Biochemist: What surface of the target does this nanobody cover?

Structural biologist: It covers a largely hydrophobic helix face with acidic residues nearby, plus parts of neighbouring strands, on a DUF3630 domain-containing protein from Shewanella. All structures and binding effects here are computed predictions, not measurements.

Biochemist: The target sequence is: MKLLSAKLDPAALSIVIQAEVDFEQFEQFAEPLAAALDCDIRERQWGADRHQWLLNFEGSPLWLHYEFYGDICWISTDSANELDVLAFLLTLLAPHIQTA

The starting nanobody is: QWQLVESGGGLVQAGGSLRLSCTASGFDFSRNNLGWYRQTAGNEREWVALILSSGRTFYADSVKGRFTISRDNAKNTVYLQMNSLKPEDTAVYYCTAFDVSGYEVGKFYWGQGTPVTVSS

Computed backbone of the complex, before any changes:
Amino acid sequence: MKLLSAKLDPAALSIVIQAEVDFEQFEQFAEPLAAALDCDIRERQWGADRHQWLLNFEGSPLWLHYEFYGDICWISTDSANELDVLAFLLTLLAPHIQTA
Amino acid sequence: QWQLVESGGGLVQAGGSLRLSCTASGFDFSRNNLGWYRQTAGNEREWVALILSSGRTFYADSVKGRFTISRDNAKNTVYLQMNSLKPEDTAVYYCTAFDVSGYEVGKFYWGQGTPVTVSS
């Protein structure tokens, strides 16, 4: 997959991702993303207008979110103690970011 | 313009040790996340070890317990101590850095690479 951008938002405990996402075939985006993050996929939850996948990085749970109407994608942690994990994961995404 | 310069690669027998160094110039090393990637023949680059600006470290499973990453911000230098080397560790090792200002990753900076060969 290719990413347009990725930013760490410490206040939201999240990496905010810009990418072209196919809501109906979300796995085509999310499975390569999880592999790039060296994460296991533990759960795949979805509704009419969103996806929420539970990922696991080395014992740290992470939530991959996509909301259709906002066209927004982010990866969040449950705790500020995991901000360093998000910073590390951001490093793993860097090779996948399309340069302008 | 900033740059990264690696050193310390070479030929070593299995079970031996090497210490890689990478020195940065042209930027403040203390605010950067740093790391080592490697590339084996016929494969894409893979991460080996990373050290965050906070000092927290991460290691790929294949090197845990054998490799140690460290940083000396006063010398703008990152190190990779590689112990108990195996033939599978044969690769070109790349030093990396990215700027965390604004918490955005736009570019991922690489050194030129230092080859490591581990003979059986």

Numbering runs sequentially along each chain. Which way does affinity move with binder mutations Leu52 to Phe and Tyr103 to Thr?

Structural biologist: Upward, in the prediction, so both enter the parent sequence, our running best. In CDR2, Phe52 keeps leucine's contact with target Asp84 and adds Val85. In CDR3, Thr103 loses tyrosine's packing on target Pro10 and the backbone hydrogen bond to Leu8. The added packing may outweigh those losses, but neither mutation is tested alone.

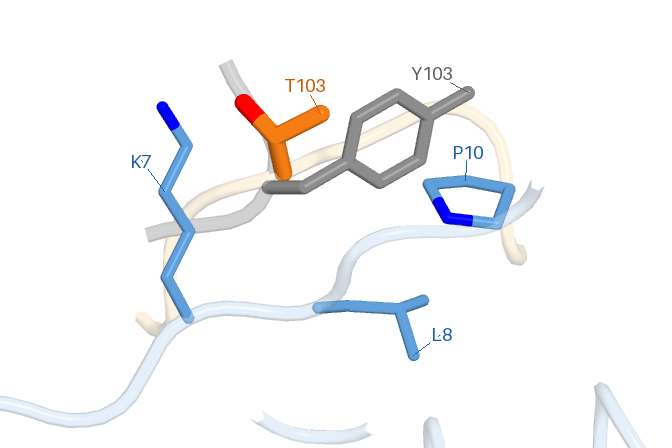
Tyr103 to Thr beside target Lys7, Leu8 and Pro10, with the old side chain gray, the new orange and target residues blue. The close-ups each come from a single predicted structure, whose polar contacts are dashed; some don't hold up in repeat predictions, and the text doesn't count them.

Biochemist: What would you anticipate from Leu50 to Ile with Tyr59 to Gly?

Structural biologist: Essentially no predicted change, so the parent sequence stays. In CDR2, either side chain at 50 rests against target Phe88, and either residue at 59 only grazes target Glu58.

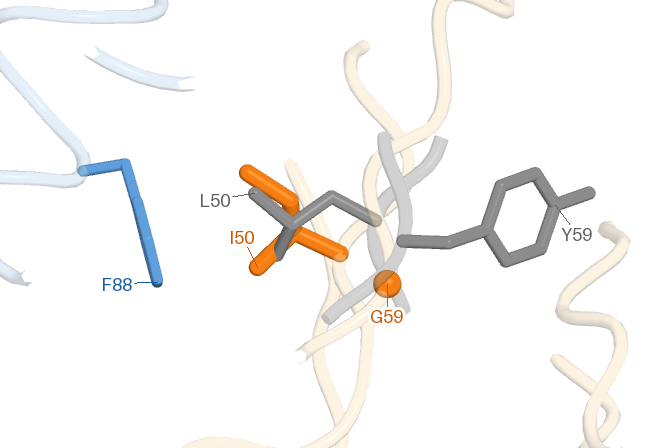
Leu50 to Ile and Tyr59 to Gly, with target Phe88.

Biochemist: Do Phe98 to Asn and Val100 to Phe weaken binding?

Structural biologist: Yes, predicted binding is far weaker. In the parent sequence, these CDR3 residues cover the target helix, Phe98 at Ala87 and Phe88, Val100 at Leu83 and Asp84. The variant cannot be placed reliably, so lost packing or crowding is only a guess.

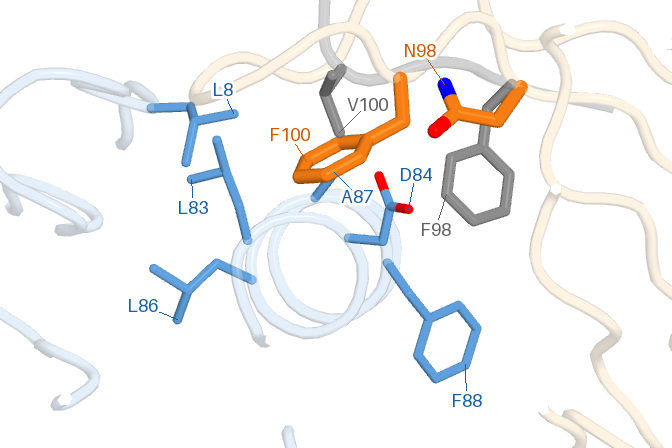
Phe98 to Asn and Val100 to Phe, overlaid on the earlier pose with target Leu83, Asp84, Ala87 and Phe88.

Biochemist: Where does affinity go with Phe108 to Gln?

Structural biologist: Upward, as modelled, and Gln108 is kept. This CDR3 position loosens its contact with target Thr91, while binder Thr103 gains a backbone hydrogen bond to target Leu8. Perhaps removing the ring lets the loop settle against that strand.

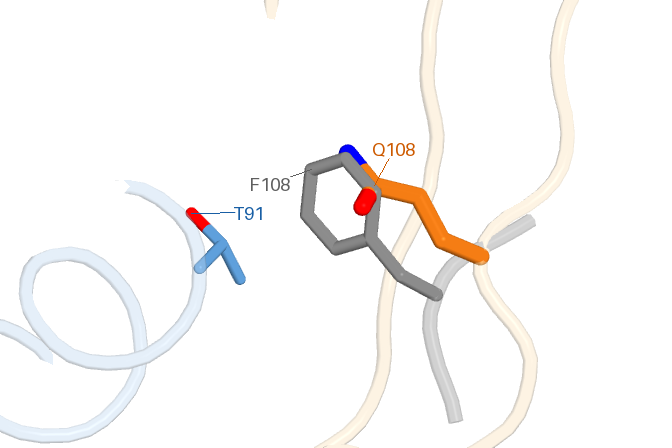
Phe108 to Gln beside target Thr91.

Biochemist: What should I expect from Phe52 to Leu with Gly102 to Pro?

Structural biologist: A large predicted decline, with no dependable binding geometry. Phe52 lies against target Asp84, Val85 and Phe88 in the parent sequence, while CDR3's Gly102 brushes target Leu8. Leucine offers less surface and proline restricts the backbone; either could matter.

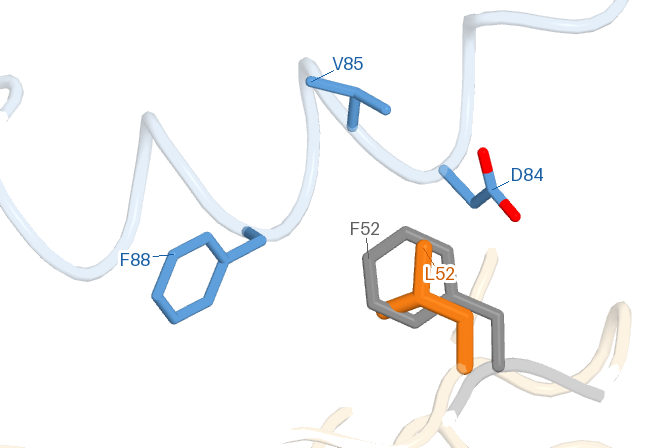
Phe52 to Leu beside target Asp84, Val85 and Phe88.

Biochemist: Does Asn33 to Ile make a weaker binder?

Structural biologist: Yes, much weaker by prediction. Asn33, in CDR1, has no stable target contact, and isoleucine merely skims target Asp84, Ala87 and Phe88. The contacts don't explain so large a drop.

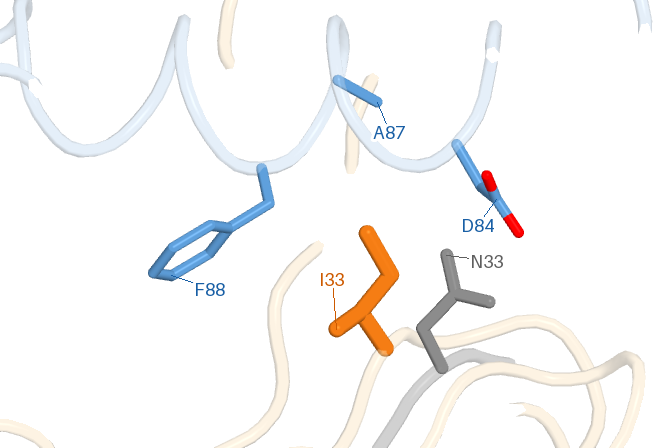
Asn33 to Ile beside target Asp84, Ala87 and Phe88.

Biochemist: Which way do Ser54 to Gly and Phe58 to Leu move affinity?

Structural biologist: Downward, computationally. In CDR2, neither residue at 54 holds a steady contact. Phe58 sits against target Phe57, Glu58 and Val85, whereas leucine hardly reaches the first two, and binder Phe52 also loses Val85. This patch may need a broad ring.

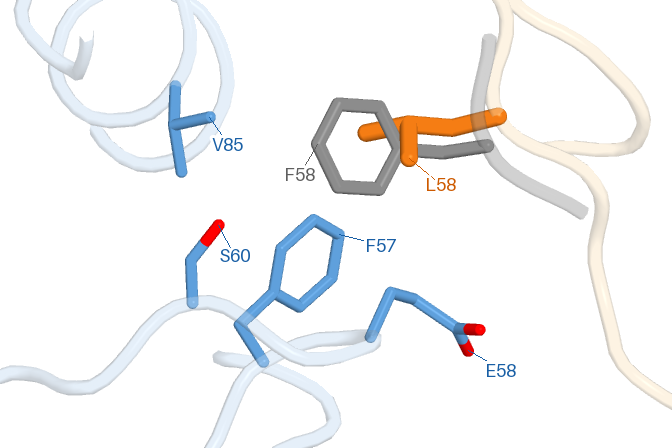
Phe58 to Leu beside target Phe57, Glu58, Ser60 and Val85.

Biochemist: What outcome would you anticipate for Val105 to Pro?

Structural biologist: A decline in modelled binding. This CDR3 position shifts from target Leu90 to Leu8, and binder Thr103 loses its backbone bond to Leu8. In this sequence, proline seems to reposition the loop unfavorably.

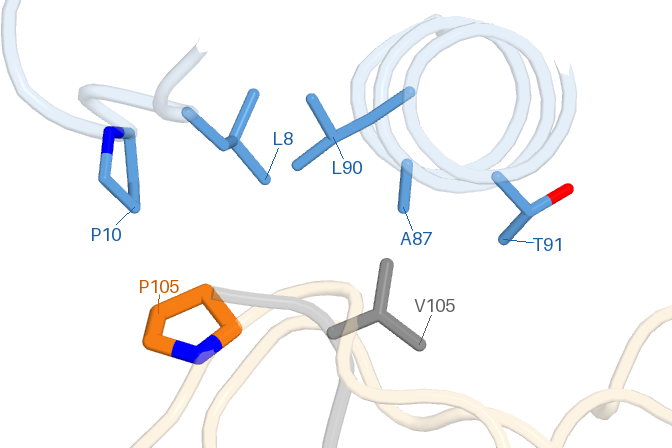
Val105 to Pro among target Leu8, Pro10, Ala87, Leu90 and Thr91.

Biochemist: Is binding weaker with Phe58 to Tyr and Thr103 to Tyr?

Structural biologist: Yes, it is predicted to be. Both keep their contacts, with Tyr58 adding a hydrogen bond to target Ser60 and Tyr103 reaching target Pro10. However, binder Arg56 loses its own bond to Ser60, and Phe52 slips off target Val85, so the new contacts may displace more useful ones.

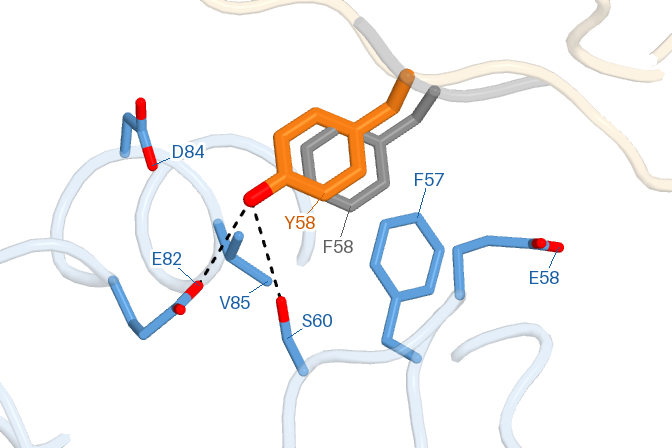
Phe58 to Tyr beside target Phe57, Glu58, Ser60 and Val85.

Biochemist: How does affinity move with Phe52 to Arg and Thr103 to Trp?

Structural biologist: Sharply downward in the prediction, leaving no trustworthy complex. Arginine might suit target Asp84, but it brings charge to where Phe52 covers nonpolar Val85 and Phe88. Tryptophan could also disturb the backbone pairing with target Leu8.

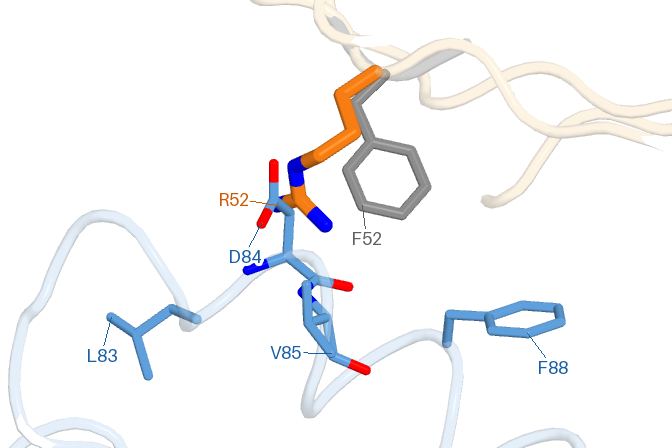
Phe52 to Arg, overlaid on the earlier pose with target Leu83, Asp84, Val85 and Phe88.

Biochemist: What would you expect from Phe52 to Tyr alone?

Structural biologist: A steep computed decline, with no reliable placement. Only a hydroxyl is added, which suggests that the site formed by target Asp84, Val85 and Phe88 lacks room or a well-placed partner for it.

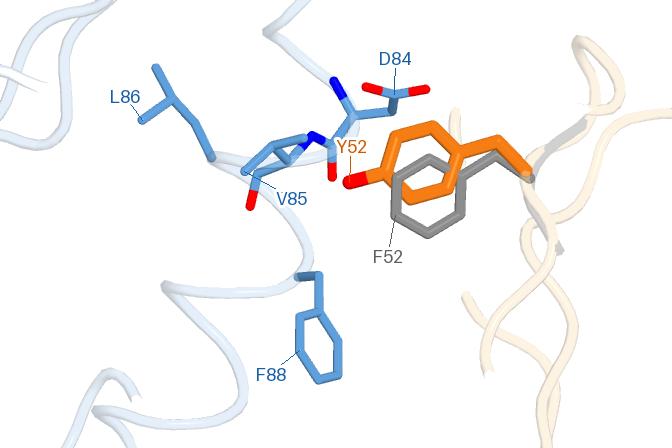
Phe52 to Tyr, overlaid on the earlier pose with target Asp84, Val85, Leu86 and Phe88.

Biochemist: Does Phe52 to Tyr weaken binding when paired with Ser54 to Tyr?

Structural biologist: Yes, greatly, as modelled, and the arrangement is again uncertain. Ser54 has no steady contact to lose, and a ring there fails to compensate for altering Phe52.

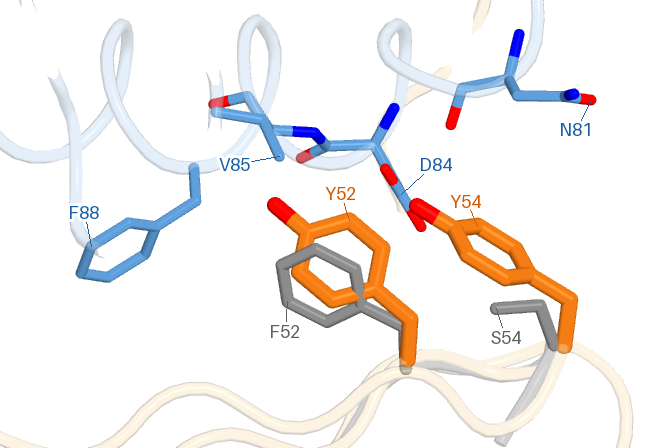
Phe52 to Tyr and Ser54 to Tyr, overlaid on the earlier pose with target Asn81, Asp84, Val85 and Phe88.

Biochemist: Which direction does affinity take with Leu50 to Trp and Arg56 to Val?

Structural biologist: Far downward, by prediction, without a credible docking. Tryptophan may be too bulky where Leu50 meets target Phe88. Valine cannot replace the hydrogen bond and salt bridge that CDR2's Arg56 makes with target Ser60 and Glu82. This round cannot separate the effects.

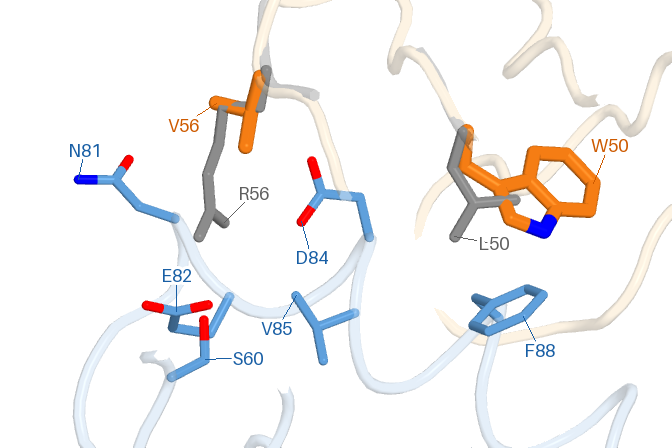
Leu50 to Trp and Arg56 to Val, overlaid on the earlier pose with target Ser60, Glu82 and Phe88.

Biochemist: What do you anticipate from Phe98 to His with Val105 to Pro?

Structural biologist: A predicted improvement, and both join the parent sequence. His98 keeps phenylalanine's packing on target Ala87 and Phe88, adds Thr91 and hydrogen-bonds to the Phe88 backbone. Pro105 retains target Leu90 and extends to Ala94 and Ile97. Binder Asn33 and Ser54 also gain hydrogen bonds to target Asp84. Since proline alone is unfavorable, histidine may let the loop seat differently, though it is never tested by itself.

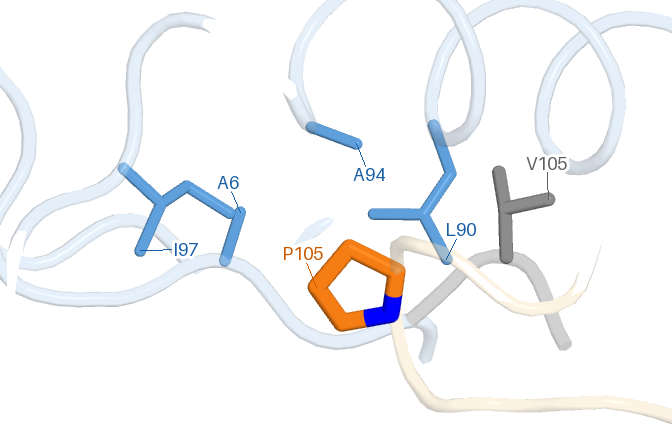
Val105 to Pro, with the old binder overlaid on the new pose, beside target Ala6, Leu90, Ala94 and Ile97.

Biochemist: Does Lys107 to Gly make the binder weaker?

Structural biologist: No, stronger in the prediction, and Gly107 is carried forward. Neither residue at this CDR3 position steadily touches the target, so contacts offer no explanation.

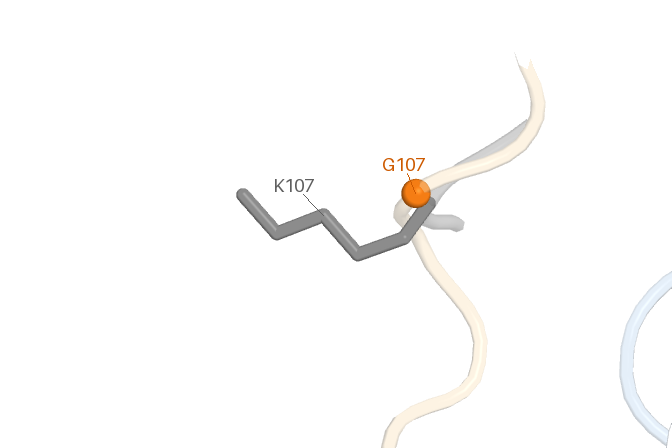
Lys107 to Gly, with no target residue close enough to draw.

Biochemist: Where does affinity move with Asn33 to Ile in this parent sequence?

Structural biologist: Downward, as computed. Isoleucine meets target Phe88 but gives up asparagine's hydrogen bond to the Asp84 backbone. Among other shifts, binder Ser54 loses its bond to Asp84, and binder Asp61 approaches the like-charged target Glu58. The new packing apparently doesn't repay those costs.

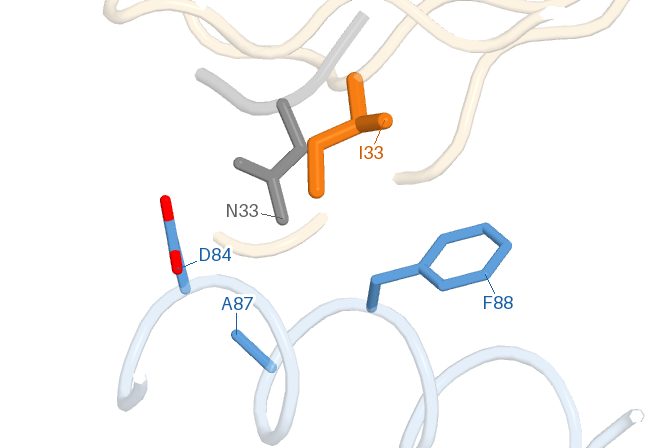
Asn33 to Ile near target Asp84, Ala87 and Phe88.

Biochemist: What would you expect from Phe52 to Tyr with Pro105 to Phe?

Structural biologist: A large predicted decline, with no convincing bound arrangement. Tyr52 is already unfavorable alone, so we cannot tell whether phenylalanine could replace proline against target Leu90, Ala94 and Ile97.

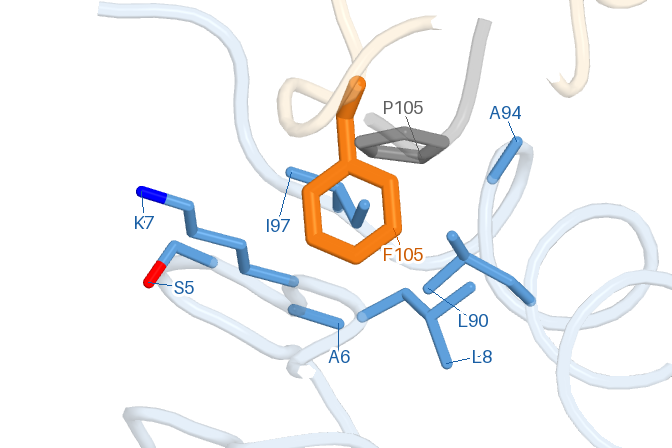
Pro105 to Phe near target Ala6, Leu8, Leu90, Ala94 and Ile97.

Biochemist: Which design comes out best?

Structural biologist: The one carrying Leu52 to Phe, Phe98 to His, Tyr103 to Thr, Val105 to Pro, Lys107 to Gly and Phe108 to Gln. It is predicted to bind far better than the start, with moderate confidence in its interface.

Its sequence is: QWQLVESGGGLVQAGGSLRLSCTASGFDFSRNNLGWYRQTAGNEREWVALIFSSGRTFYADSVKGRFTISRDNAKNTVYLQMNSLKPEDTAVYYCTAHDVSGTEPGGQYWGQGTPVTVSS

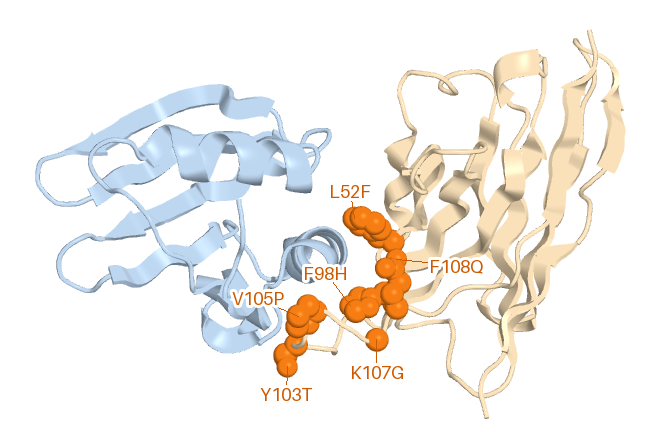
The final complex, with the target pale blue, the binder pale orange and side chains that differ from the start as orange spheres.

Biochemist: So what does this target want from a binder?

Structural biologist: The predictions favor a hydrophobic center, with binder Trp47, Leu50, Phe52 and Phe58 covering target Phe57, Val85 and Phe88. Phenylalanine looks best at 52 and 58, while isoleucine seems tolerable at 50. Around that center, they favor polar partners for the target's acids: Asn33 and Ser54 for Asp84, Arg56 for Glu82 and Asp84, and Lys64 for Glu58.

In CDR3, they favor His98 together with Pro105 along the target helix, and glutamine over phenylalanine at 108. The best model also has compact Val100 against the helix, Thr103 pairing its backbone with target Leu8, Glu104 bridging to target Lys7, and glycine at 107.

They argue against tyrosine at 52, isoleucine at 33, and proline at 105 while Phe98 remains. Arginine at 52, bulky rings at 50 or 100 and removing Arg56 also look risky, though that evidence comes only from paired mutations.